The starting design was a 63-residue minibinder that lay against arginine decarboxylase from Betaproteobacteria, mainly through its first and third helices. Every structure and outcome here was computed, and none was measured at the bench.

Target sequence: MRFHFPIIIIDEDFRSENASGLGIRALAEAIEKEGMDVLGVTSYGDLSSFAQQQSRASAFILSIDDEEFTPGPELDPAVLNLRNFVEEIRYKNAEIPIFLHGETRTSRHIPNDILRELHGFIHMYEDTPEFIARHVVREAKTYLDSLPPPFFRALVHYAGMVPTPGTAPATPAASLF

Starting binder: SPFYTEKEQLIIEMLDAMQTNDEDELKKVIAQARAYSNGEDPDFEELIELAEEHVEYIKRRRQ

In silico complex, binder last:
């Protein structure tokens, strides 16, 4: 069975009916039109799932909500959660593309040690979903092309052997027509 | 349940070691996978072979 290397979007509004939810889903749809699968989730909360999905992912898009930013010497909880997740990804994978998604003002509050690990910042209201999707898909495909051949074959061959808890199962009906 | 079987855990560990390019850990997990295997699962045998090829990849990159 063919393994699709999904672009993973983490956005608390992914299923919301507000403008933010419509926007992030328009981006997801544009990515799918460029030929890459999208897995959308609403939280960082499945850490064990993220560890396994990191092996199968082709890029991450991580949304950050700037309404929770509090000025001061301590990092905002949202930024601390982002740092922990980025560090977990980078412990296993130095090369996978990571993009942040948020309002332009939020980009000014991201610590440099996190920015250093990113492939870009997606400005929520400034670029069209189609333009963003072409860029993200290009970076994801470049990453996949860089994978060592035995590792790529292992990922393709064993994509369904170890299920991620809480994810949708493989789509056997689609594979049969 | 989120618990993995021993085979599933070995698969995860081999994939993780290949991803991190940790030669020592990968060799260790390959030995564990070979000790676990009785040769009856050709997909598992193929994964072990791919992991062994990856050890050679790691060695060549070090040159």
């Amino acid at each position: 069975m063919r393994f699709h290397f999904p672009i993973i979007i983490i956005d608390e509004d992914f299923r919301s009916e507000n403008a933010s939810g419509l926007g992030i889903r328009a981006l997801a749809e544009a990515i799918e039109k460029e030929g890459m699968d999208v897995l959308g989730v609403t939280s960082y909360g499945d850490l064990s799932s993220f560890a396994q999905q990191q092996s199968r992912a082709s890029a991450f898009i991580l949304s950050i909500d700037d309404e929770e930013f509090t000025p001061g010497p301590e990092l905002d909880p949202a930024v601390l959660n982002l740092r922990n997740f980025v560090e977990e990804i980078r412990y296993k994978n130095a090369e996978i593309p990571i993009f942040l998604h948020g309002e332009t003002r939020t980009s000014r509050h991201i610590p440099n040690d996190i920015l250093r690990e990113l492939h870009g910042f997606i400005h929520m209201y400034e670029d069209t979903p189609e333009f963003i999707a072409r860029h993200v898909v290009r970076e994801a495909k470049t990453y996949l092309d860089s994978l060592p051949p035995p590792f790529f074959r292992a990922l393709v061959h064993y994509a369904g052997m170890v299920p991620t808890p809480g994810t949708a199962p493989a789509t056997p009906a689609a594979s049969l027509f | 349940s989120p618990f993995y079987t021993e085979k599933e855990q070995l698969i995860i560990e081999m994939l993780d070691a290949m991803q991190t390019n940790d030669e020592d850990e990968l060799k260790k997990v390959i030995a564990q996978a070979r000790a676990y295997s009785n040769g009856e699962d050709p997909d598992f045998e193929e994964l072990i072979e791919l992991a062994e090829e990856h050890v050679e990849y790691i060695k060549r990159r070090r040159q």

On the binder's first helix, Ile11, Ile12, Leu15 and Met18 covered a nonpolar strip formed by target Phe151, Ala154, Met161 and Val162, while Asp16 made a salt bridge with target Lys92. On its third helix, Leu47 met target Tyr158, Leu50 met target Arg153 and Ala154, and His54 and Tyr57 rested on target Pro148.

Trial 1 changed binder leucine 50 to asparagine and tyrosine 57 to tryptophan. Modelled in complex with the target, the variant seemed no different as a binder. Asn50 traded packing for a hydrogen bond to target Arg153, perhaps an even exchange, and Trp57 stayed on target Pro148. The starting design remained the running best.

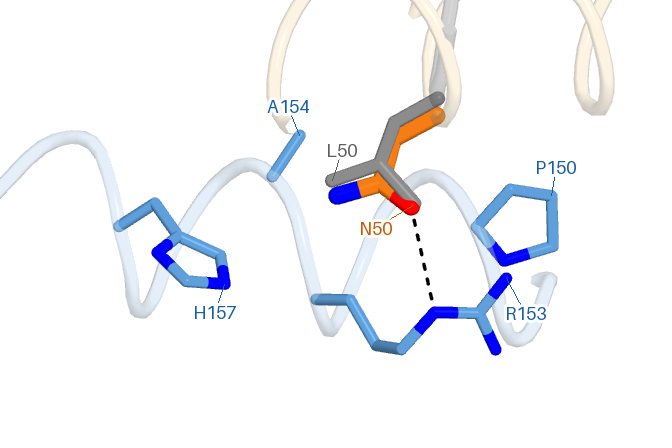
Leucine 50 to asparagine near target Arg153 and Ala154, with the old side chain gray, the new one orange and target residues blue. Each close-up shows one of several predicted models, with close polar atoms joined by dashes; the description keeps to bonds found in a majority of the models.

Trial 2 repeated both mutations and added threonine 20 to glutamine. If these were made, predicted binding would be about the same. Gln20 touched target Lys92 as threonine had. Asn50 now also reached target Pro150, but binder Glu46 lost its hydrogen bond to target His157. Nothing was kept.

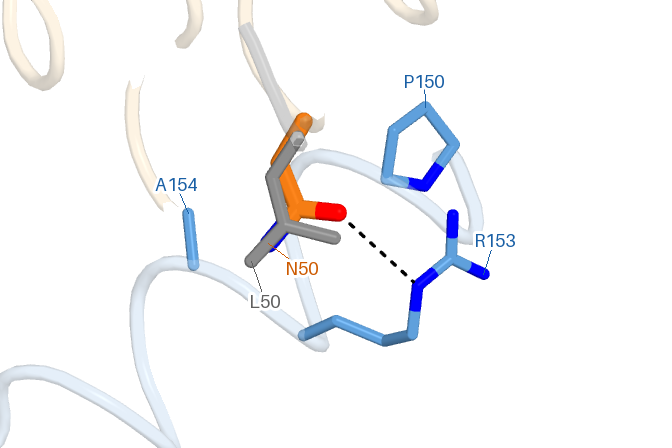
Leucine 50 to asparagine beside target Pro150, Arg153 and Ala154.

In trial 3, methionine 18 to phenylalanine and aspartate 43 to glutamate rendered the modelled binder less sticky. Met18 had fitted against target Phe151 and Ala154, where a rigid ring may fit less easily. The variant could not be placed reliably, so this remained a guess.

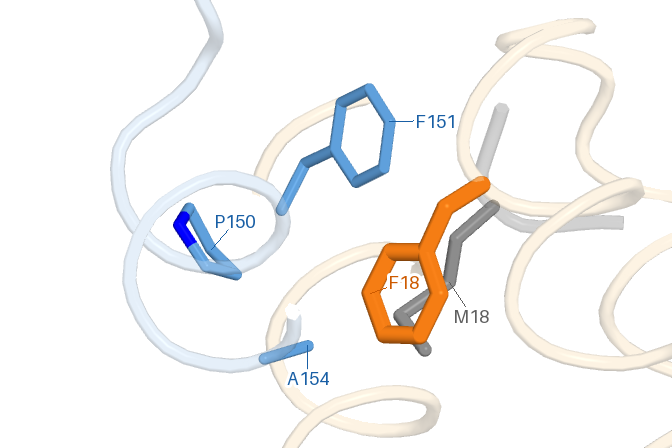
Methionine 18 to phenylalanine near target Phe151 and Ala154.

Trial 4 changed isoleucine 12 to leucine, threonine 20 to glutamine and leucine 47 to glutamate. The modelled variant was seemingly a stronger binder and became the running best. Position 12 moved from target Val162 to Tyr158, position 47 moved from target Tyr158 to Ala154, and Gln20 hydrogen-bonded to the backbone of target Lys92. Binder Leu15 gained target Phe151 and Leu155, suggesting a better-seated first helix, though no single mutation could be credited.

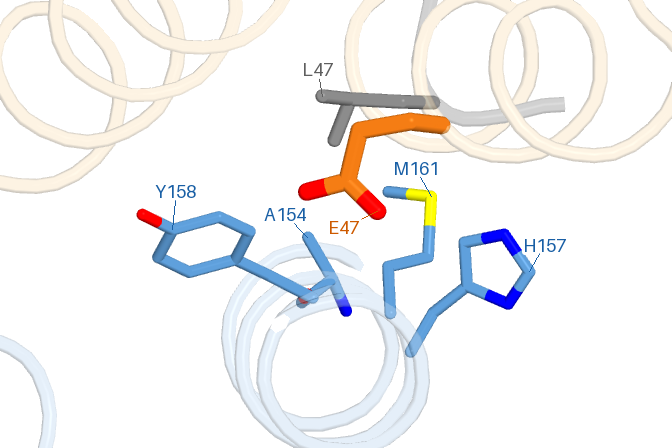
Leucine 47 to glutamate among target Ala154, His157 and Tyr158.

Trial 5 changed isoleucine 11 to phenylalanine and tyrosine 57 to phenylalanine. With these, binding would be expected to suffer. Phe11 added target Ala154 and His157 to its neighbours, and Phe57 stayed on target Pro148. However, the binder shifted, pulling its Leu15 off target Leu155 and its Glu47 off target Ala154. The added bulk may have cost more than it supplied.

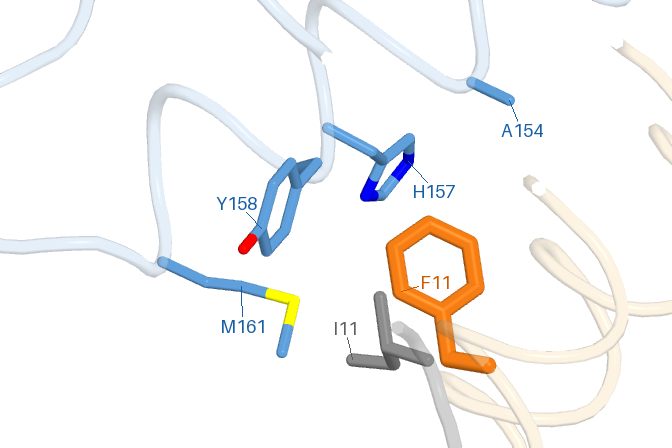
Isoleucine 11 to phenylalanine among target Ala154, His157, Tyr158 and Met161.

In trial 6, glutamine 19 to tryptophan and glutamate 53 to aspartate made the binder far less sticky in the prediction, with no dependable placement. Gln19 had sat against target Asn93 and Phe151, possibly too tight a space for tryptophan. The shorter aspartate might also have strained the salt bridge from Glu53 to target Arg153.

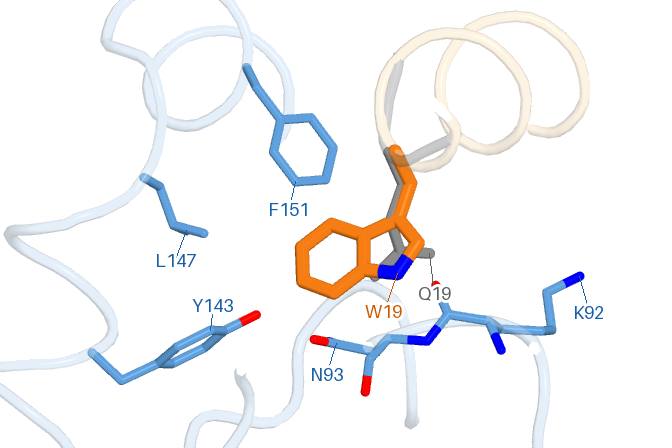
Glutamine 19 to tryptophan, overlaid on the earlier pose, near target Asn93 and Phe151.

Trial 7 changed methionine 18 to phenylalanine, glutamine 19 to glutamate and glutamate 47 to isoleucine. The modelled variant appeared a far weaker binder, and its position was uncertain. The original residues had covered target Phe151 and Ala154, a nonpolar patch that may have tolerated the new ring or charge poorly.

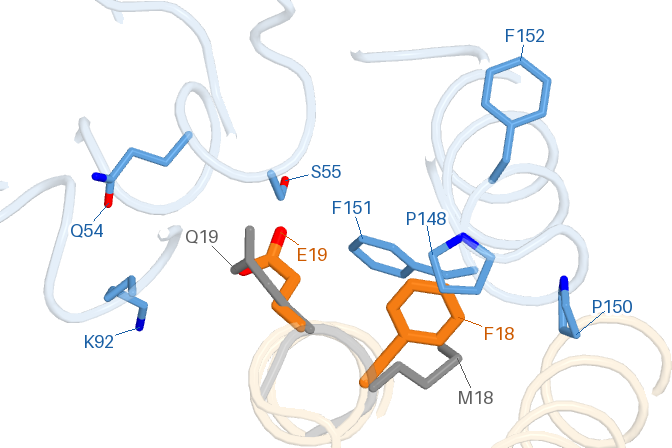
Glutamine 19 to glutamate and methionine 18 to phenylalanine, overlaid on the earlier pose, near target Lys92 and Phe151.

Trial 8 changed glutamine 19 to histidine, glutamate 47 to lysine and leucine 50 to aspartate. If these were made, predicted binding would be severely compromised. No clear arrangement emerged. Positions 47 and 50 had both touched target Ala154, so reversing one charge and introducing another plausibly disturbed that region.

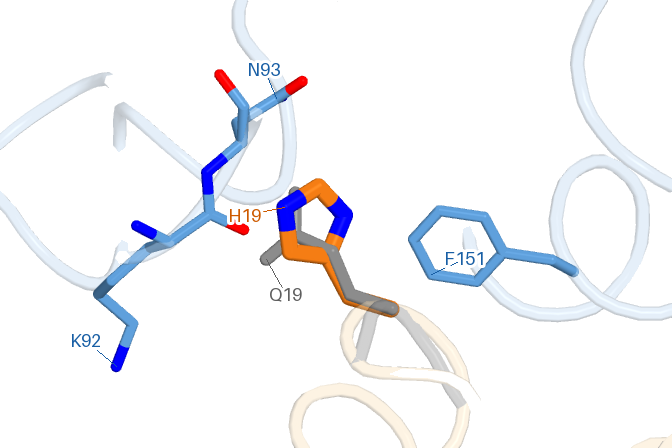
Glutamine 19 to histidine, overlaid on the earlier pose, near target Asn93 and Phe151.

In trial 9, isoleucine 11 to phenylalanine, aspartate 16 to glutamate and tyrosine 57 to phenylalanine left the modelled binder far less sticky, without a trustworthy pose. Only Glu16 distinguished it from trial 5. Lengthening the partner of target Lys92 may have unsettled an already shifted interface.

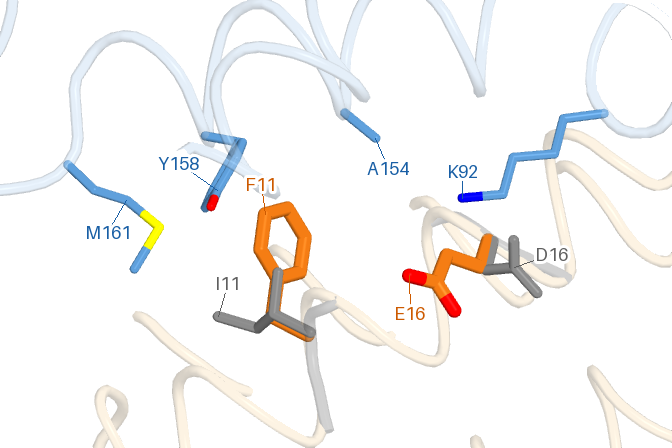
Isoleucine 11 to phenylalanine and aspartate 16 to glutamate, with target Lys92, Tyr158 and Met161.

Trial 10 changed aspartate 16 to tyrosine and aspartate 43 to asparagine. In the computed complex, the variant seemed a weaker binder. Tyr16 touched target Lys92 but could not keep the salt bridge, while position 43 only grazed target His157 and Met161 either way. The lost charge pair looked the likelier cause.

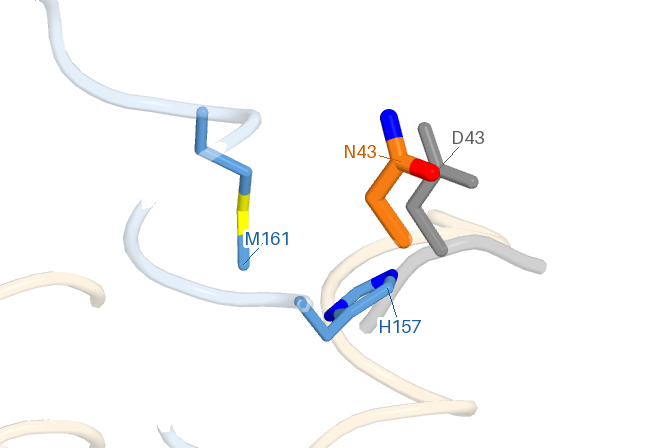
Aspartate 43 to asparagine beside target His157 and Met161.

Trial 11 changed leucine 12 to alanine, glutamate 47 to phenylalanine and tyrosine 57 to leucine. With these, binding would be expected to weaken. Phe47 spread across target Ala154, His157, Tyr158 and Met161, and Leu57 added target Pro150, but Ala12 no longer reached target Tyr158. The extra packing apparently did not make up for what was removed.

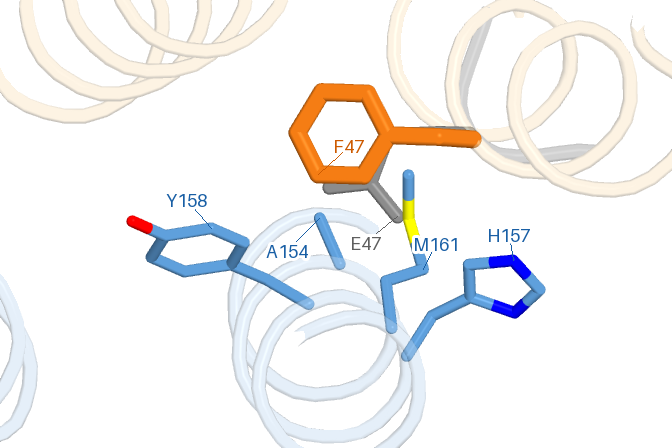
Glutamate 47 to phenylalanine among target Ala154, His157, Tyr158 and Met161.

In trial 12, lysine 7 to leucine and leucine 15 to lysine rendered the binder far less sticky in the model, which could not settle its position. Lys7 had merely brushed target Met161, whereas Leu15 had nestled among target Phe151, Ala154, Leu155 and Tyr158. Burying a charge there was probably costly.

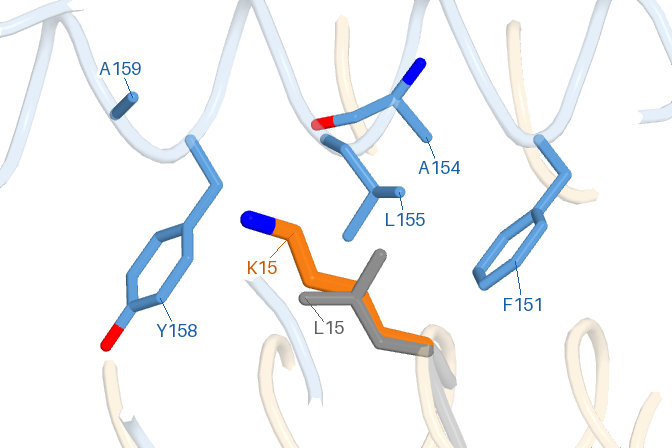
Leucine 15 to lysine, overlaid on the earlier pose, among target Phe151, Leu155 and Tyr158.

Trial 13 changed lysine 7 to arginine, aspartate 16 to glutamate and glutamate 53 to isoleucine. The modelled variant was seemingly a much weaker binder, with no reliable contacts to inspect. The first two mutations preserved charge, which cast suspicion on Ile53, since it could not form a salt bridge with target Arg153.

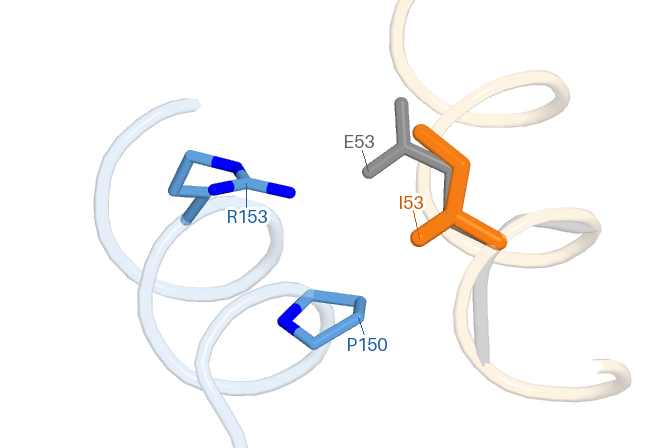
Glutamate 53 to isoleucine, overlaid on the earlier pose, beside target Pro150 and Arg153.

Trial 14 changed glutamine 19 to alanine and tyrosine 57 to tryptophan. If these were made, predicted binding would be improved, and the variant became the running best. Ala19 gave up target Asn93 but kept Phe151, while Trp57 extended from target Pro148 to Pro150 as well. A small nonpolar group and a broad ring plausibly suited these surfaces, although their effects were not separated.

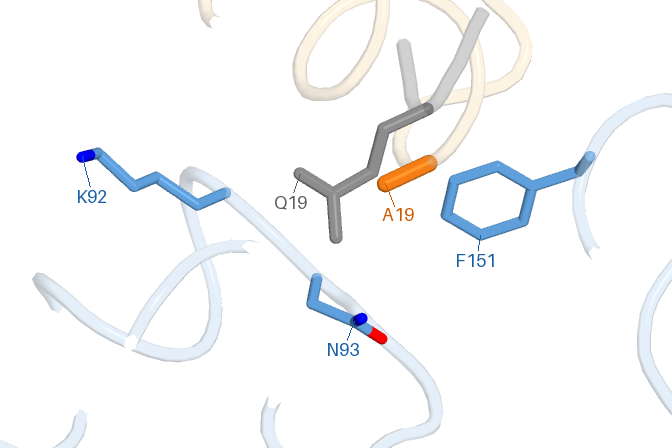
Glutamine 19 to alanine near target Lys92, Asn93 and Phe151.

In trial 15, glutamine 20 to threonine, glutamate 47 to phenylalanine and tryptophan 57 to phenylalanine made the modelled binder less sticky. Position 20 lost a hydrogen bond to the backbone of target Tyr91, position 47 lost one to target His157, and the smaller ring at 57 lost target Pro150. Any of these could have contributed.

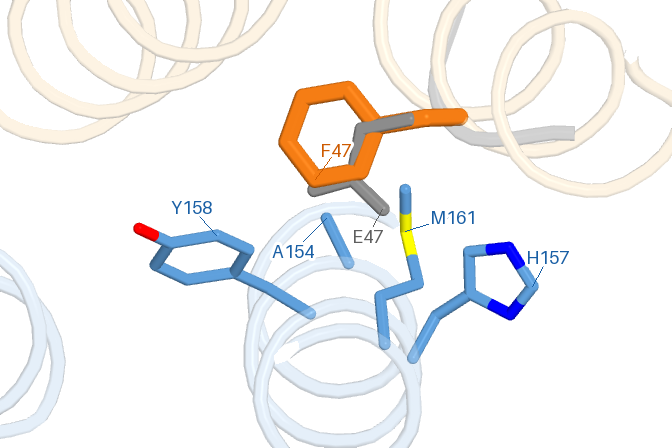
Glutamate 47 to phenylalanine near target Ala154 and His157.

Trial 16 changed tyrosine 4 to proline and aspartate 16 to glutamate. Modelled with the target, the variant seemed to bind about as well, and it was not kept. Pro4 abandoned the tyrosine's contacts with target Ser48, Ala51 and Gln52, while Glu16 still touched target Lys92. New contacts from binder Asp43 and Glu47 to target His157 may have compensated.

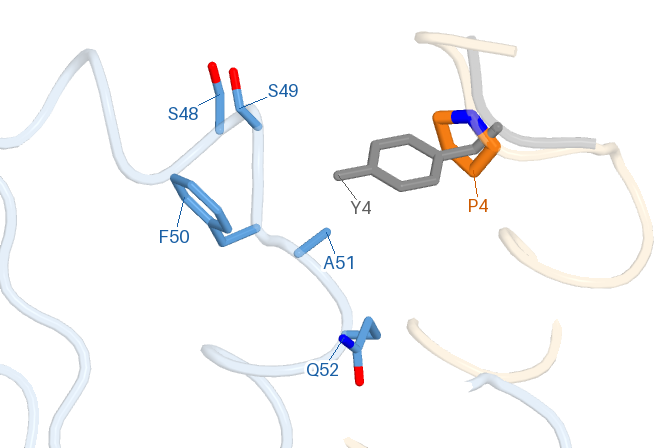
Tyrosine 4 to proline beside target Ser48, Ala51 and Gln52.

Trial 17 changed leucine 15 to tyrosine and histidine 54 to arginine. With these, binding would be expected to fall sharply. No credible pose was found. Tyrosine may have been too large and polar for the hollow beside target Leu155, and arginine may have suited target Pro148 less well than the histidine ring.

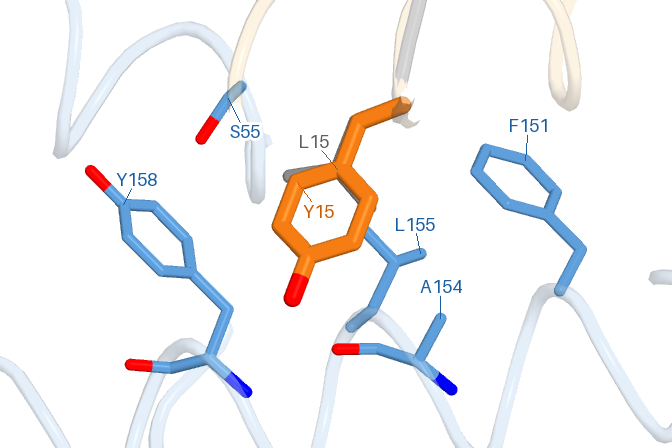
Leucine 15 to tyrosine, overlaid on the earlier pose, among target Phe151, Leu155 and Tyr158.

In trial 18, alanine 17 to leucine and leucine 50 to asparagine rendered the modelled binder stickier, and both entered the running best. Position 17 had no lasting target contact before or after, and Asn50 lay against target Arg153 and Ala154 as leucine had. Binder Asp43 gained a backbone hydrogen bond to target His157, while binder Glu47 lost its own bond to that residue. The contacts did not clearly explain the gain.

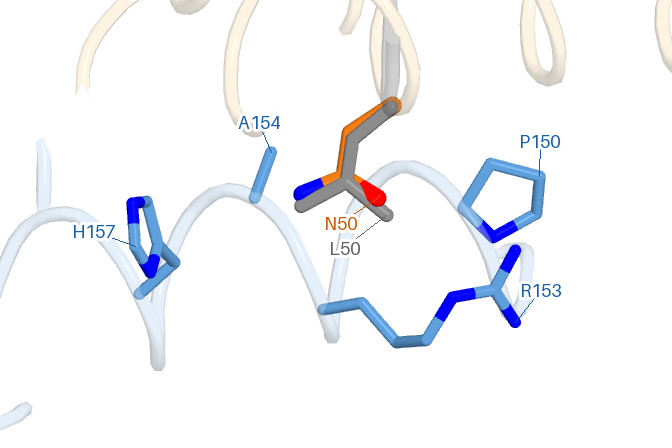
Leucine 50 to asparagine near target Arg153, Ala154 and His157.

Trial 19 changed isoleucine 11 to leucine, glutamate 47 to asparagine and histidine 54 to isoleucine. The computed variant appeared a far weaker binder and could not be positioned with confidence. The replaced residues had touched sites from target Pro148 to Met161, so the loss could not be traced to any one.

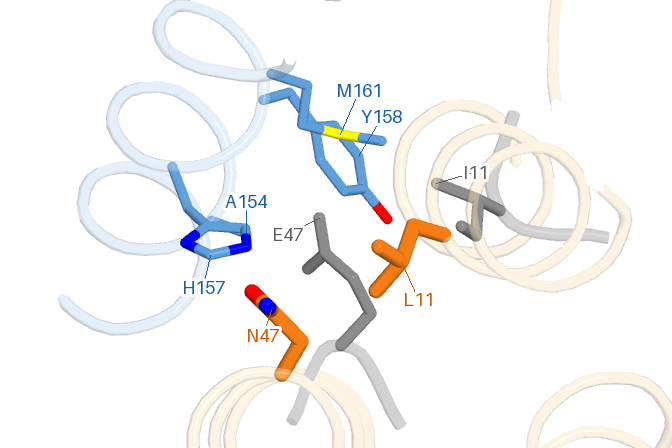
Glutamate 47 to asparagine and isoleucine 11 to leucine, with target His157, Tyr158 and Met161.

The overall best came from trial 18 and was predicted to bind far better than the start, with a confidently modelled interface. It carried Leu12, Leu17, Ala19, Gln20, Glu47, Asn50 and Trp57.

Final binder: SPFYTEKEQLILEMLDLMAQNDEDELKKVIAQARAYSNGEDPDFEEEIENAEEHVEWIKRRRQ

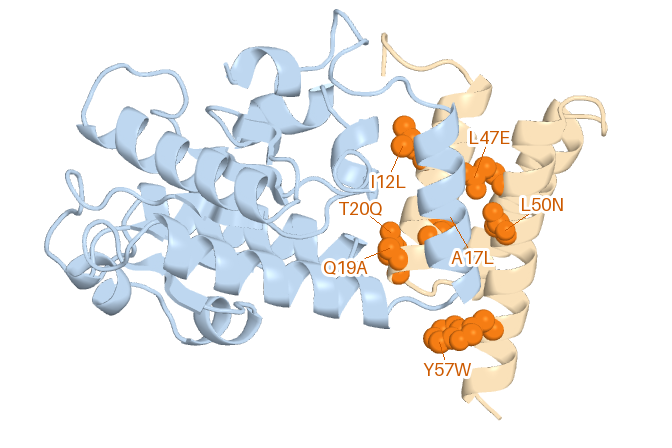
The final complex, with the target pale blue, the binder pale orange and side chains that differ from the start as orange spheres.

The predictions favored a nonpolar face on the first helix, with binder Ile11, Leu12, Leu15 and Met18 covering target Phe151, Ala154, Leu155, Tyr158 and Met161. Beside it, they favored a small Ala19 and a Gln20 able to reach target Lys92. On the third helix they favored polar partners, Glu47 by target His157 and Asn50 and Glu53 by target Arg153, with the rings of His54 and Trp57 on target Pro148. All these preferences came from combined mutations, and Asn50 and Trp57 brought no gain in the starting design.

The predictions disfavored variants with charge or bulk at binder position 15, aromatic rings at 11, 18, 19 or 47, a truncated side chain at 12, a replacement at 53 or 54, or no acid at 16. Larger side chains that touched more of the target were not enough, and keeping the first helix seated around Leu15 appeared to matter more.